# Side-chain swaps in a nanobody against a YCII-related domain-containing protein

Our target is a YCII-related domain-containing protein: MYFLLFYDYIENVVDKRTPYREAHLALVNEYLEQGEIQLAGAFADPVDGAVLVFKTENKEHIEEFVRQDPYVQNGLVTKWRIREWRVVTGK

Our starting binder is this nanobody, numbered sequentially along its chain: QVQLQESGGGLVQPGGSLRLSCAASGSVSSIYDSGWYRQPPGKQREWVATIFRRGRMLYADSVKGRFAISRDNAKNTVYLQMNDLKPEDTAVYYCNAFSLSGVSWGQGTQVTVSS

Modelled complex:
Amino acid sequence: MYFLLFYDYIENVVDKRTPYREAHLALVNEYLEQGEIQLAGAFADPVDGAVLVFKTENKEHIEEFVRQDPYVQNGLVTKWRIREWRVVTGK
Amino acid sequence: QVQLQESGGGLVQPGGSLRLSCAASGSVSSIYDSGWYRQPPGKQREWVATIFRRGRMLYADSVKGRFAISRDNAKNTVYLQMNDLKPEDTAVYYCNAFSLSGVSWGQGTQVTVSS
């Protein structure tokens, strides 16, 4: 199954994320290498949120990712939500 | 609340080793993960390593193969073994822990690598 994880960021996240960005990307890359994350990116102009595309049969794996994410742990993410995504094309 | 105290910093020659300790007290059973950051002179704080509750370990590229994070649950202590130290490793090292009460930081311990 496919899911979208949405993040909403604090104001000025680009400046504030600097100490945590390598740790965040290392976590994302681990999930990408295991095949659970398919694609991840921040919104542009403004950088006020992100979408991460998950492929997993277990929504709890996404919740565990959120718990482990230094962006969440250090208060850079004000809100997150998970939505099931029925993919029509581009698999 | 979780309180953290670092120790083990000092002066060491290039190629040397140090082991940092981060002792946790307070609500330690709620810790999800722990890690190390460092702040080099005149630079922003940067991530070094993380150990997760289930034992997964992640490292910054600059320290892979030289540093090892570990944990002793009986002592509520996280360690950073630093080998093959270089002048670029000179920094104040901070431990952190993420728990139900949020993130907690230690006060830091100085590591100086100089000949």

Every structure and binding verdict here comes from computation, not from experiment.

## Y32L

We begin in the binder's CDR1 loop with Y32L, replacing a tyrosine that rests against the target's R67. This mutant is predicted to bind far less avidly than the starting design, our running best. No reliable binding pose emerges. Perhaps, in this starting arrangement, the shorter leucine cannot stand in for the ring beside the arginine.

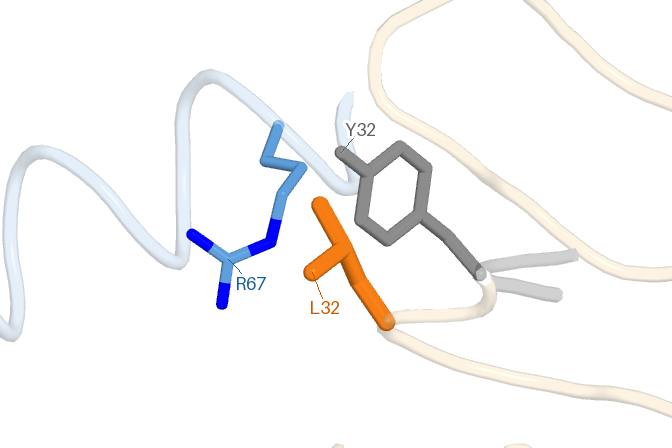
Y32L beside target R67, with the old side chain in gray, the new one in orange and target residues in blue. Only one of the repeated predictions is pictured each time, with dashes for its possible hydrogen bonds; the text counts only contacts that most of the models share.

## F98Q

Now we go to CDR3 and make the swap F98Q, where the phenylalanine lies against target Q73. The predicted outcome for binding is a decline. Glutamine still touches Q73, so the contacts alone don't explain the loss, and we stay with the starting design.

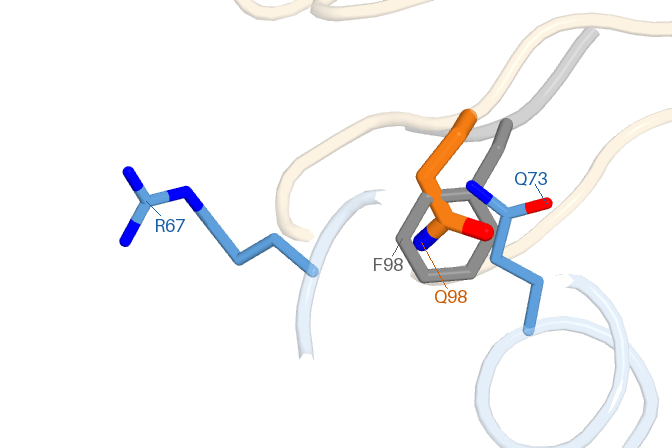
F98Q with target residues R67 and Q73.

## F52H

In CDR2, F52H replaces a ring that leans on target Q68. Predicted affinity goes sharply down, and the binder can no longer be placed with any certainty. Histidine is aromatic too, but smaller and more polar, so this spot may need a larger, more hydrophobic ring.

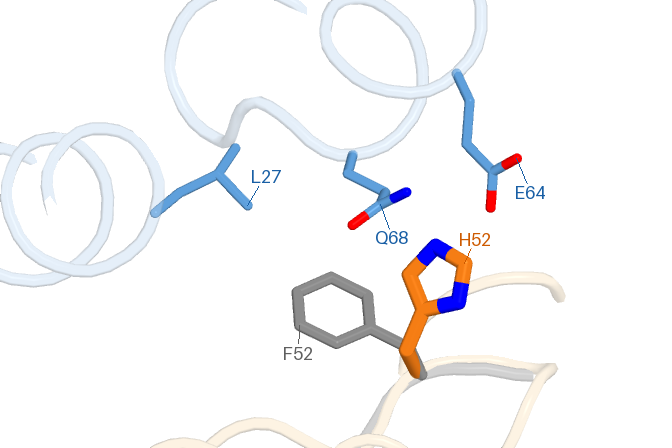
F52H laid onto the earlier design's pose, with target L27, E64 and Q68.

## L58Y

Further along CDR2, the swap L58Y replaces a leucine that sits on the target's A26 and L27. When we examine predicted binding, we find a gain, and this mutant becomes the running best.

The tyrosine lies across target A26, N29 and E30, and hydrogen-bonds to both the side chain and the backbone of E30. The whole pose shifts as well. Binder D33 trades its hydrogen bond with target Q73 for one with Q68, binder F52 reaches target E30, and binder Q44 meets target P19. Meanwhile, binder Y32 and Y37 stop resting on target R67 and Y20, respectively. The likely benefit is a ring that covers the helix surface while its hydroxyl anchors it at E30.

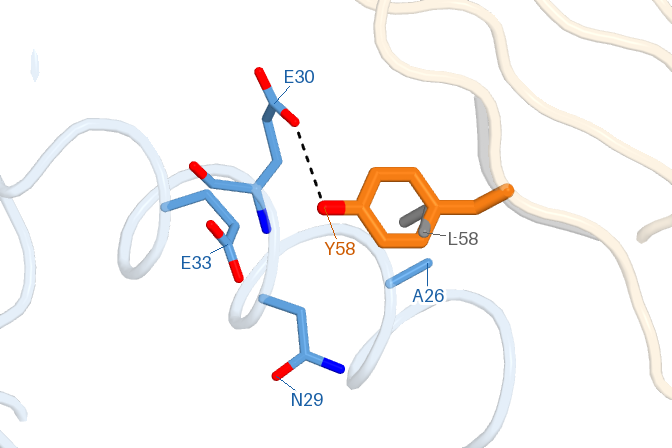
L58Y with the old binder laid onto the new pose, showing target A26, N29, E30 and E33.

## Y58F

Y58F keeps the ring that covers target A26, N29 and E30 but removes its hydroxyl. In this mutant, predicted binding is greatly diminished, and no convincing pose remains. Only an oxygen separates the two side chains, which suggests that the shifted pose depends on the hydrogen bonds to E30.

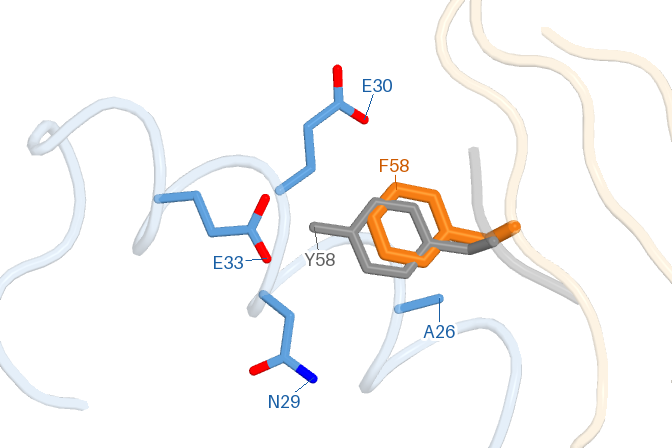
Y58F with target A26, N29, E30 and E33.

## Y58K

What about Y58K, putting a positive charge in place of the tyrosine that bonds to target E30? This binder is expected to hold the target far less avidly than the running best, and its placement becomes uncertain. Lysine could in principle pair with a glutamate, but a flexible chain probably cannot supply a flat surface and a firmly positioned hydrogen bond together.

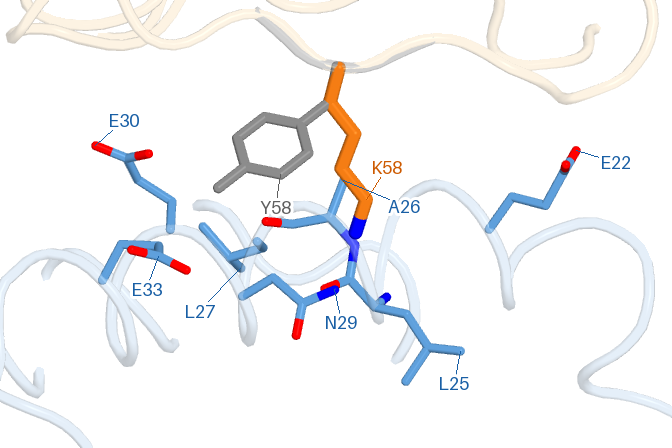
Y58K laid onto the earlier design's pose, with target residues including A26, N29, E30 and E33.

## F52H+Y58F

Here we make two swaps together, F52H+Y58F. In the running best, binder F52 covers target A26, L27 and E30, while binder Y58 lies on A26, N29 and E30 and bonds to that glutamate. The modelled outcome is a steep decline, with no dependable pose. Each swap has already done badly alone, and we see no sign that either compensates for the other.

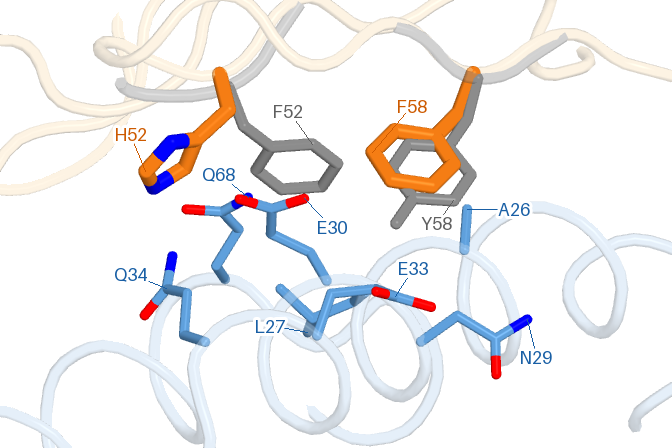
F52H+Y58F laid onto the earlier design's pose, with target residues including A26, L27, N29 and E30.

## R56K

R56K changes a CDR2 arginine that touches target E30 and E33 and forms a salt bridge with E30. Predicted affinity stays about level, so we keep the arginine. The lysine still touches E30 but pairs with E33, and binder R54 takes over the bridge to E30. Binder F98 also exchanges target Q73 for R67. This acidic patch seems to accept positive charge in more than one arrangement.

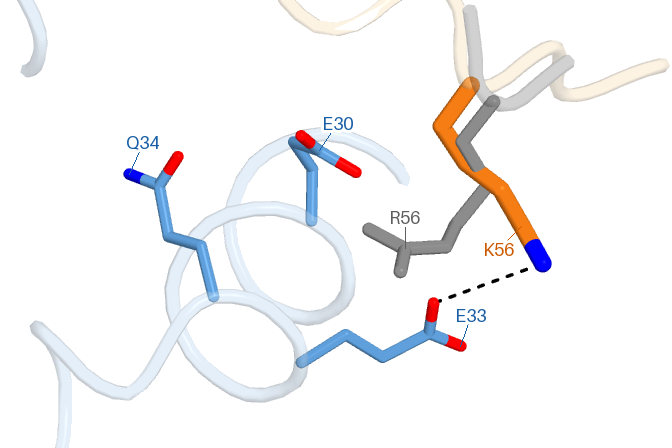
R56K with target E30, E33 and Q34.

## F98A

Back in CDR3, F98A cuts away a ring that now contacts target Q68 and Q73. For predicted binding, the result is rough parity with the running best, which we retain.

Alanine only grazes those glutamines, and binder D33 loses its hydrogen bond to Q68. But binder Y32 and R54 gain hydrogen bonds to target R67 and Q34, respectively, and binder V103 settles against target Q73. The ring looks dispensable in this pose, perhaps because other residues make up the difference.

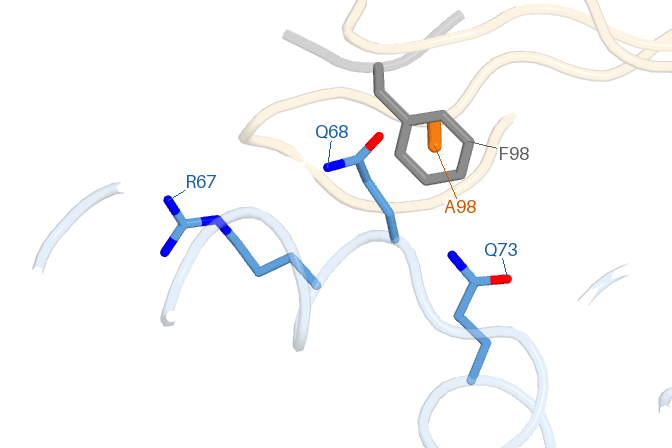
F98A with target R67, Q68 and Q73.

## F52L+R56H

The pair F52L+R56H replaces both the ring over target A26, L27 and E30 and the arginine that bridges to E30 and touches E33. In this mutant, modelled binding is severely diminished, leaving no pose we can trust. Leucine gives up the aromatic surface, and histidine, mostly uncharged at neutral pH, probably gives up the salt bridge. Neither swap is tested alone, so we cannot divide the blame.

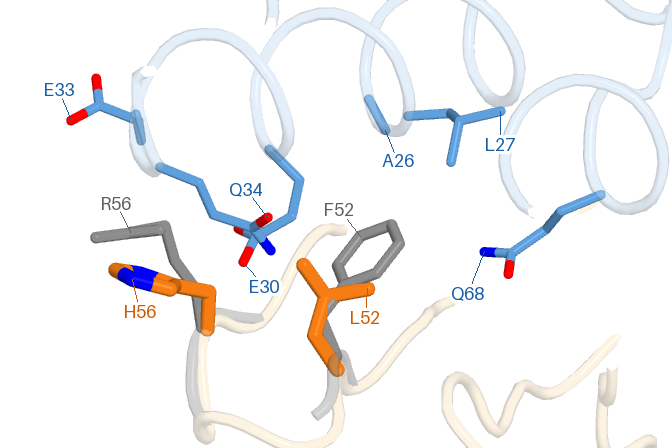
F52L+R56H laid onto the earlier design's pose, with target residues including A26, L27, E30 and E33.

## D33N

In CDR1, D33N turns an acid into an amide, at a position that touches and hydrogen-bonds to target Q68. The prediction is that this binder should hold the target more avidly, and it becomes the running best, carrying both L58Y and D33N.

Asparagine keeps the hydrogen bond to Q68, and no new contact appears. So why the gain? This face of the target carries several glutamates, including E30 and E64, and shedding a negative charge plausibly eases repulsion.

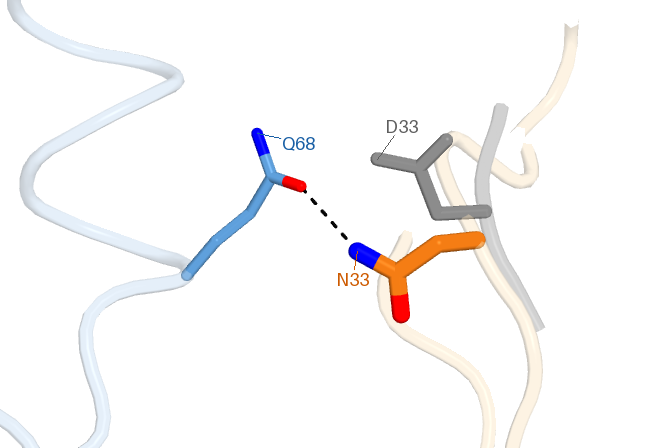
D33N with target Q68.

## Y32F

Next door we make Y32F. At this point the tyrosine rests on target E64 and Q68 and hydrogen-bonds to R67. The computed outcome for binding is essentially no change, and the running best stands. Phenylalanine keeps the E64 and Q68 contacts without the hydrogen bond. Compare that with binder position 58: the same hydroxyl seems essential there and optional here.

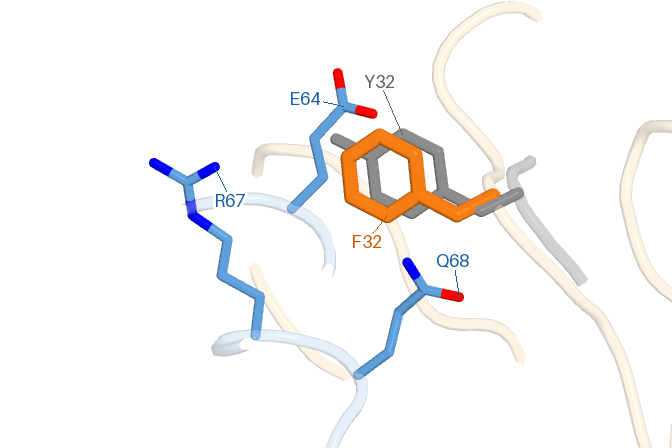
Y32F with target E64, R67 and Q68.

## N33R+F52H

N33R+F52H replaces the asparagine bonded to target Q68, along with the ring over target A26, L27 and E30. Predicted affinity drops a long way, and the model finds no secure placement. F52H was damaging by itself earlier and could account for this, so we learn little about arginine at binder position 33.

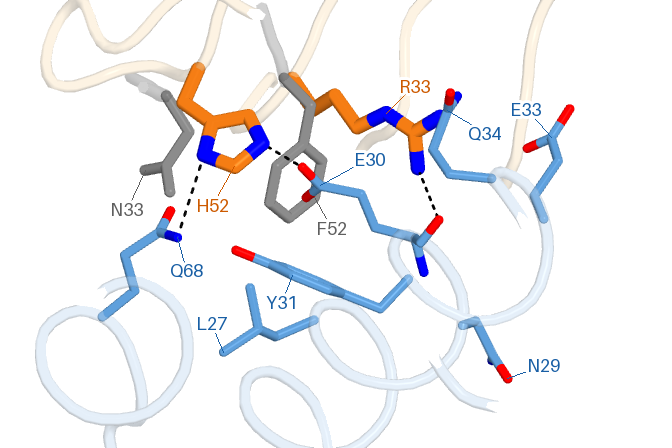
N33R+F52H with target residues including L27, E30, E33 and Q68.

## Y32L+F98Q

Now consider Y32L+F98Q. The binder's tyrosine touches target E64 and Q68 and bonds to R67, while its phenylalanine touches Q68 and Q73. Looking at predicted binding, we get a gain over the running best, and both swaps are carried forward.

L32 keeps the contacts with target E64 and Q68 but has no bond to R67. Q98 lies against Q68 and now hydrogen-bonds to Q73, and binder L100 comes to rest on target E64. Remember that each of these swaps hurt the starting design. Since then L58Y has shifted the pose and D33N has removed a charge, so these side chains probably face different demands. We can't credit either swap individually, but we can see that a verdict depends on the design it is tested in.

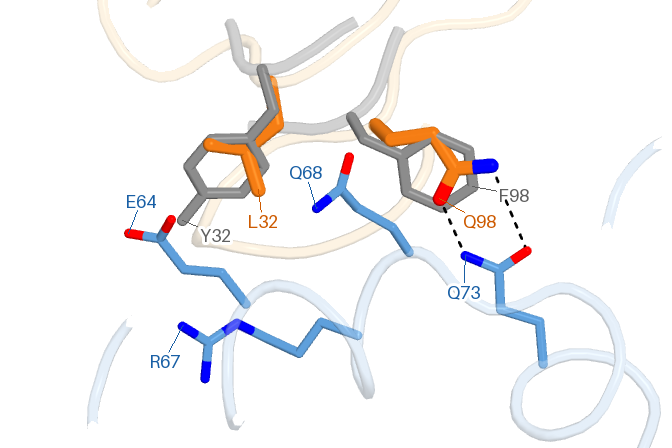
Y32L+F98Q with target E64, R67, Q68 and Q73.

## L100K

In CDR3, L100K puts a positive charge where leucine meets target E64. In this mutant, predicted binding is roughly preserved, and we keep the leucine. The lysine merely brushes target E64 and R67 and forms no salt bridge. Any attraction to the glutamate may be offset by the nearby arginine or by looser packing.

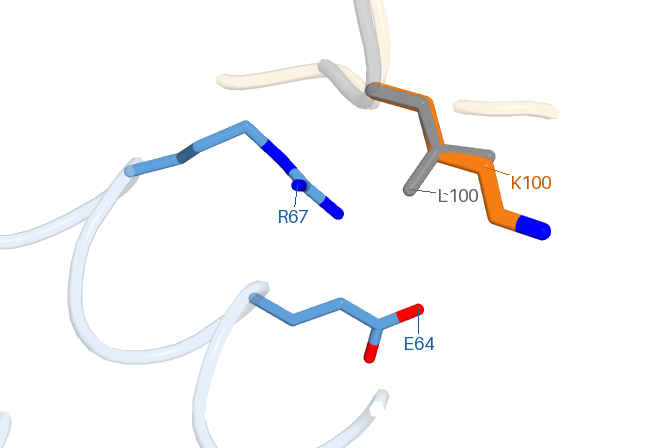
L100K with target E64 and R67.

## F52Y

F52Y adds a hydroxyl to the CDR2 ring that covers target A26, L27 and E30. This binder is predicted to hold the target about as avidly as the running best, so phenylalanine stays. Tyrosine keeps L27 and E30, loses A26 and adds no hydrogen bond. Set beside the histidine result, this suggests that the six-membered aromatic ring is what matters.

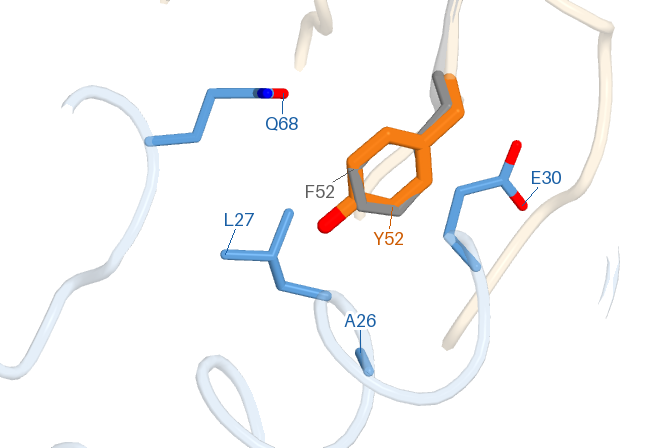
F52Y with target A26, L27, E30 and Q68.

## Q98V

We return to CDR3 for Q98V, replacing the glutamine that touches target Q68 and hydrogen-bonds to Q73. The predicted outcome is an improvement, and this mutant becomes the running best.

Valine keeps the Q68 contact and gives up the hydrogen bond, while binder L100 extends its contact to target R67. An exposed hydrogen bond competes with water and may be worth little, and a compact, branched side chain may let the loop settle more snugly.

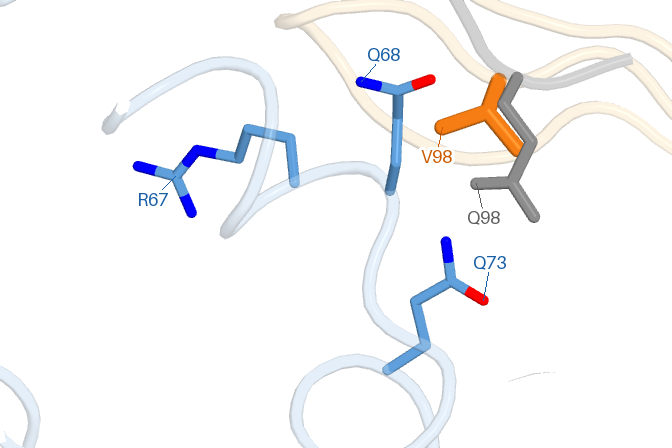
Q98V with target R67, Q68 and Q73.

## What this target wants

Our best design overall carries Y32L+D33N+L58Y+F98V. It has a confidently modelled interface and is predicted to bind far better than the starting nanobody.

Here is its sequence: QVQLQESGGGLVQPGGSLRLSCAASGSVSSILNSGWYRQPPGKQREWVATIFRRGRMYYADSVKGRFAISRDNAKNTVYLQMNDLKPEDTAVYYCNAVSLSGVSWGQGTQVTVSS

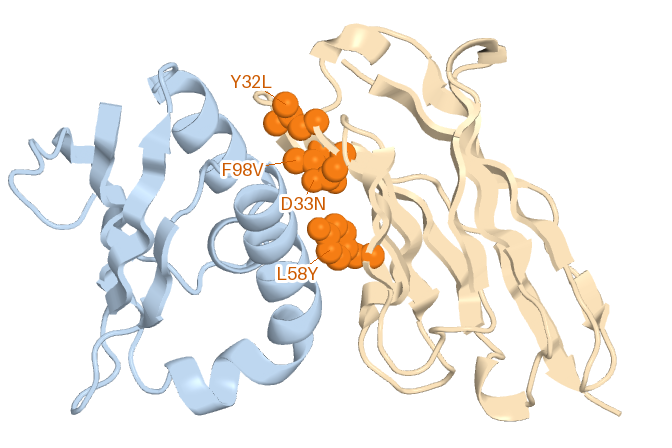
The whole final complex, with the target in pale blue, the binder in pale orange and the side chains that differ from the start as orange spheres.

The predictions favor a firm CDR2 hold on the helical stretch around target A26, L27 and E30. They call for tyrosine at binder position 58, hydrogen-bonded to E30, and phenylalanine or tyrosine at 52. At binder position 56, either arginine or lysine serves, facing target E30 and E33. Binder R54 bonds to target Q34, framework W47 covers target E22, A23 and A26, and framework D61 makes a backbone hydrogen bond to E22 despite their like charges. No swap tests those three binder residues.

Around target E64, R67, Q68 and Q73, the predictions favor neutral side chains of modest size. Asparagine at binder position 33 bonds to Q68 without aspartate's charge. Once the CDR2 anchor and that asparagine are in place, the best combination has leucine at 32 and valine at 98, with binder L100 and V103 completing the contact.

The swaps the predictions warn against are phenylalanine or lysine at binder position 58, histidine at 52, and the pair F52L+R56H. They also advise against shrinking the rings at 32 and 98 in the starting pose, and they show no reward for lysine at 100 just because a target glutamate lies nearby.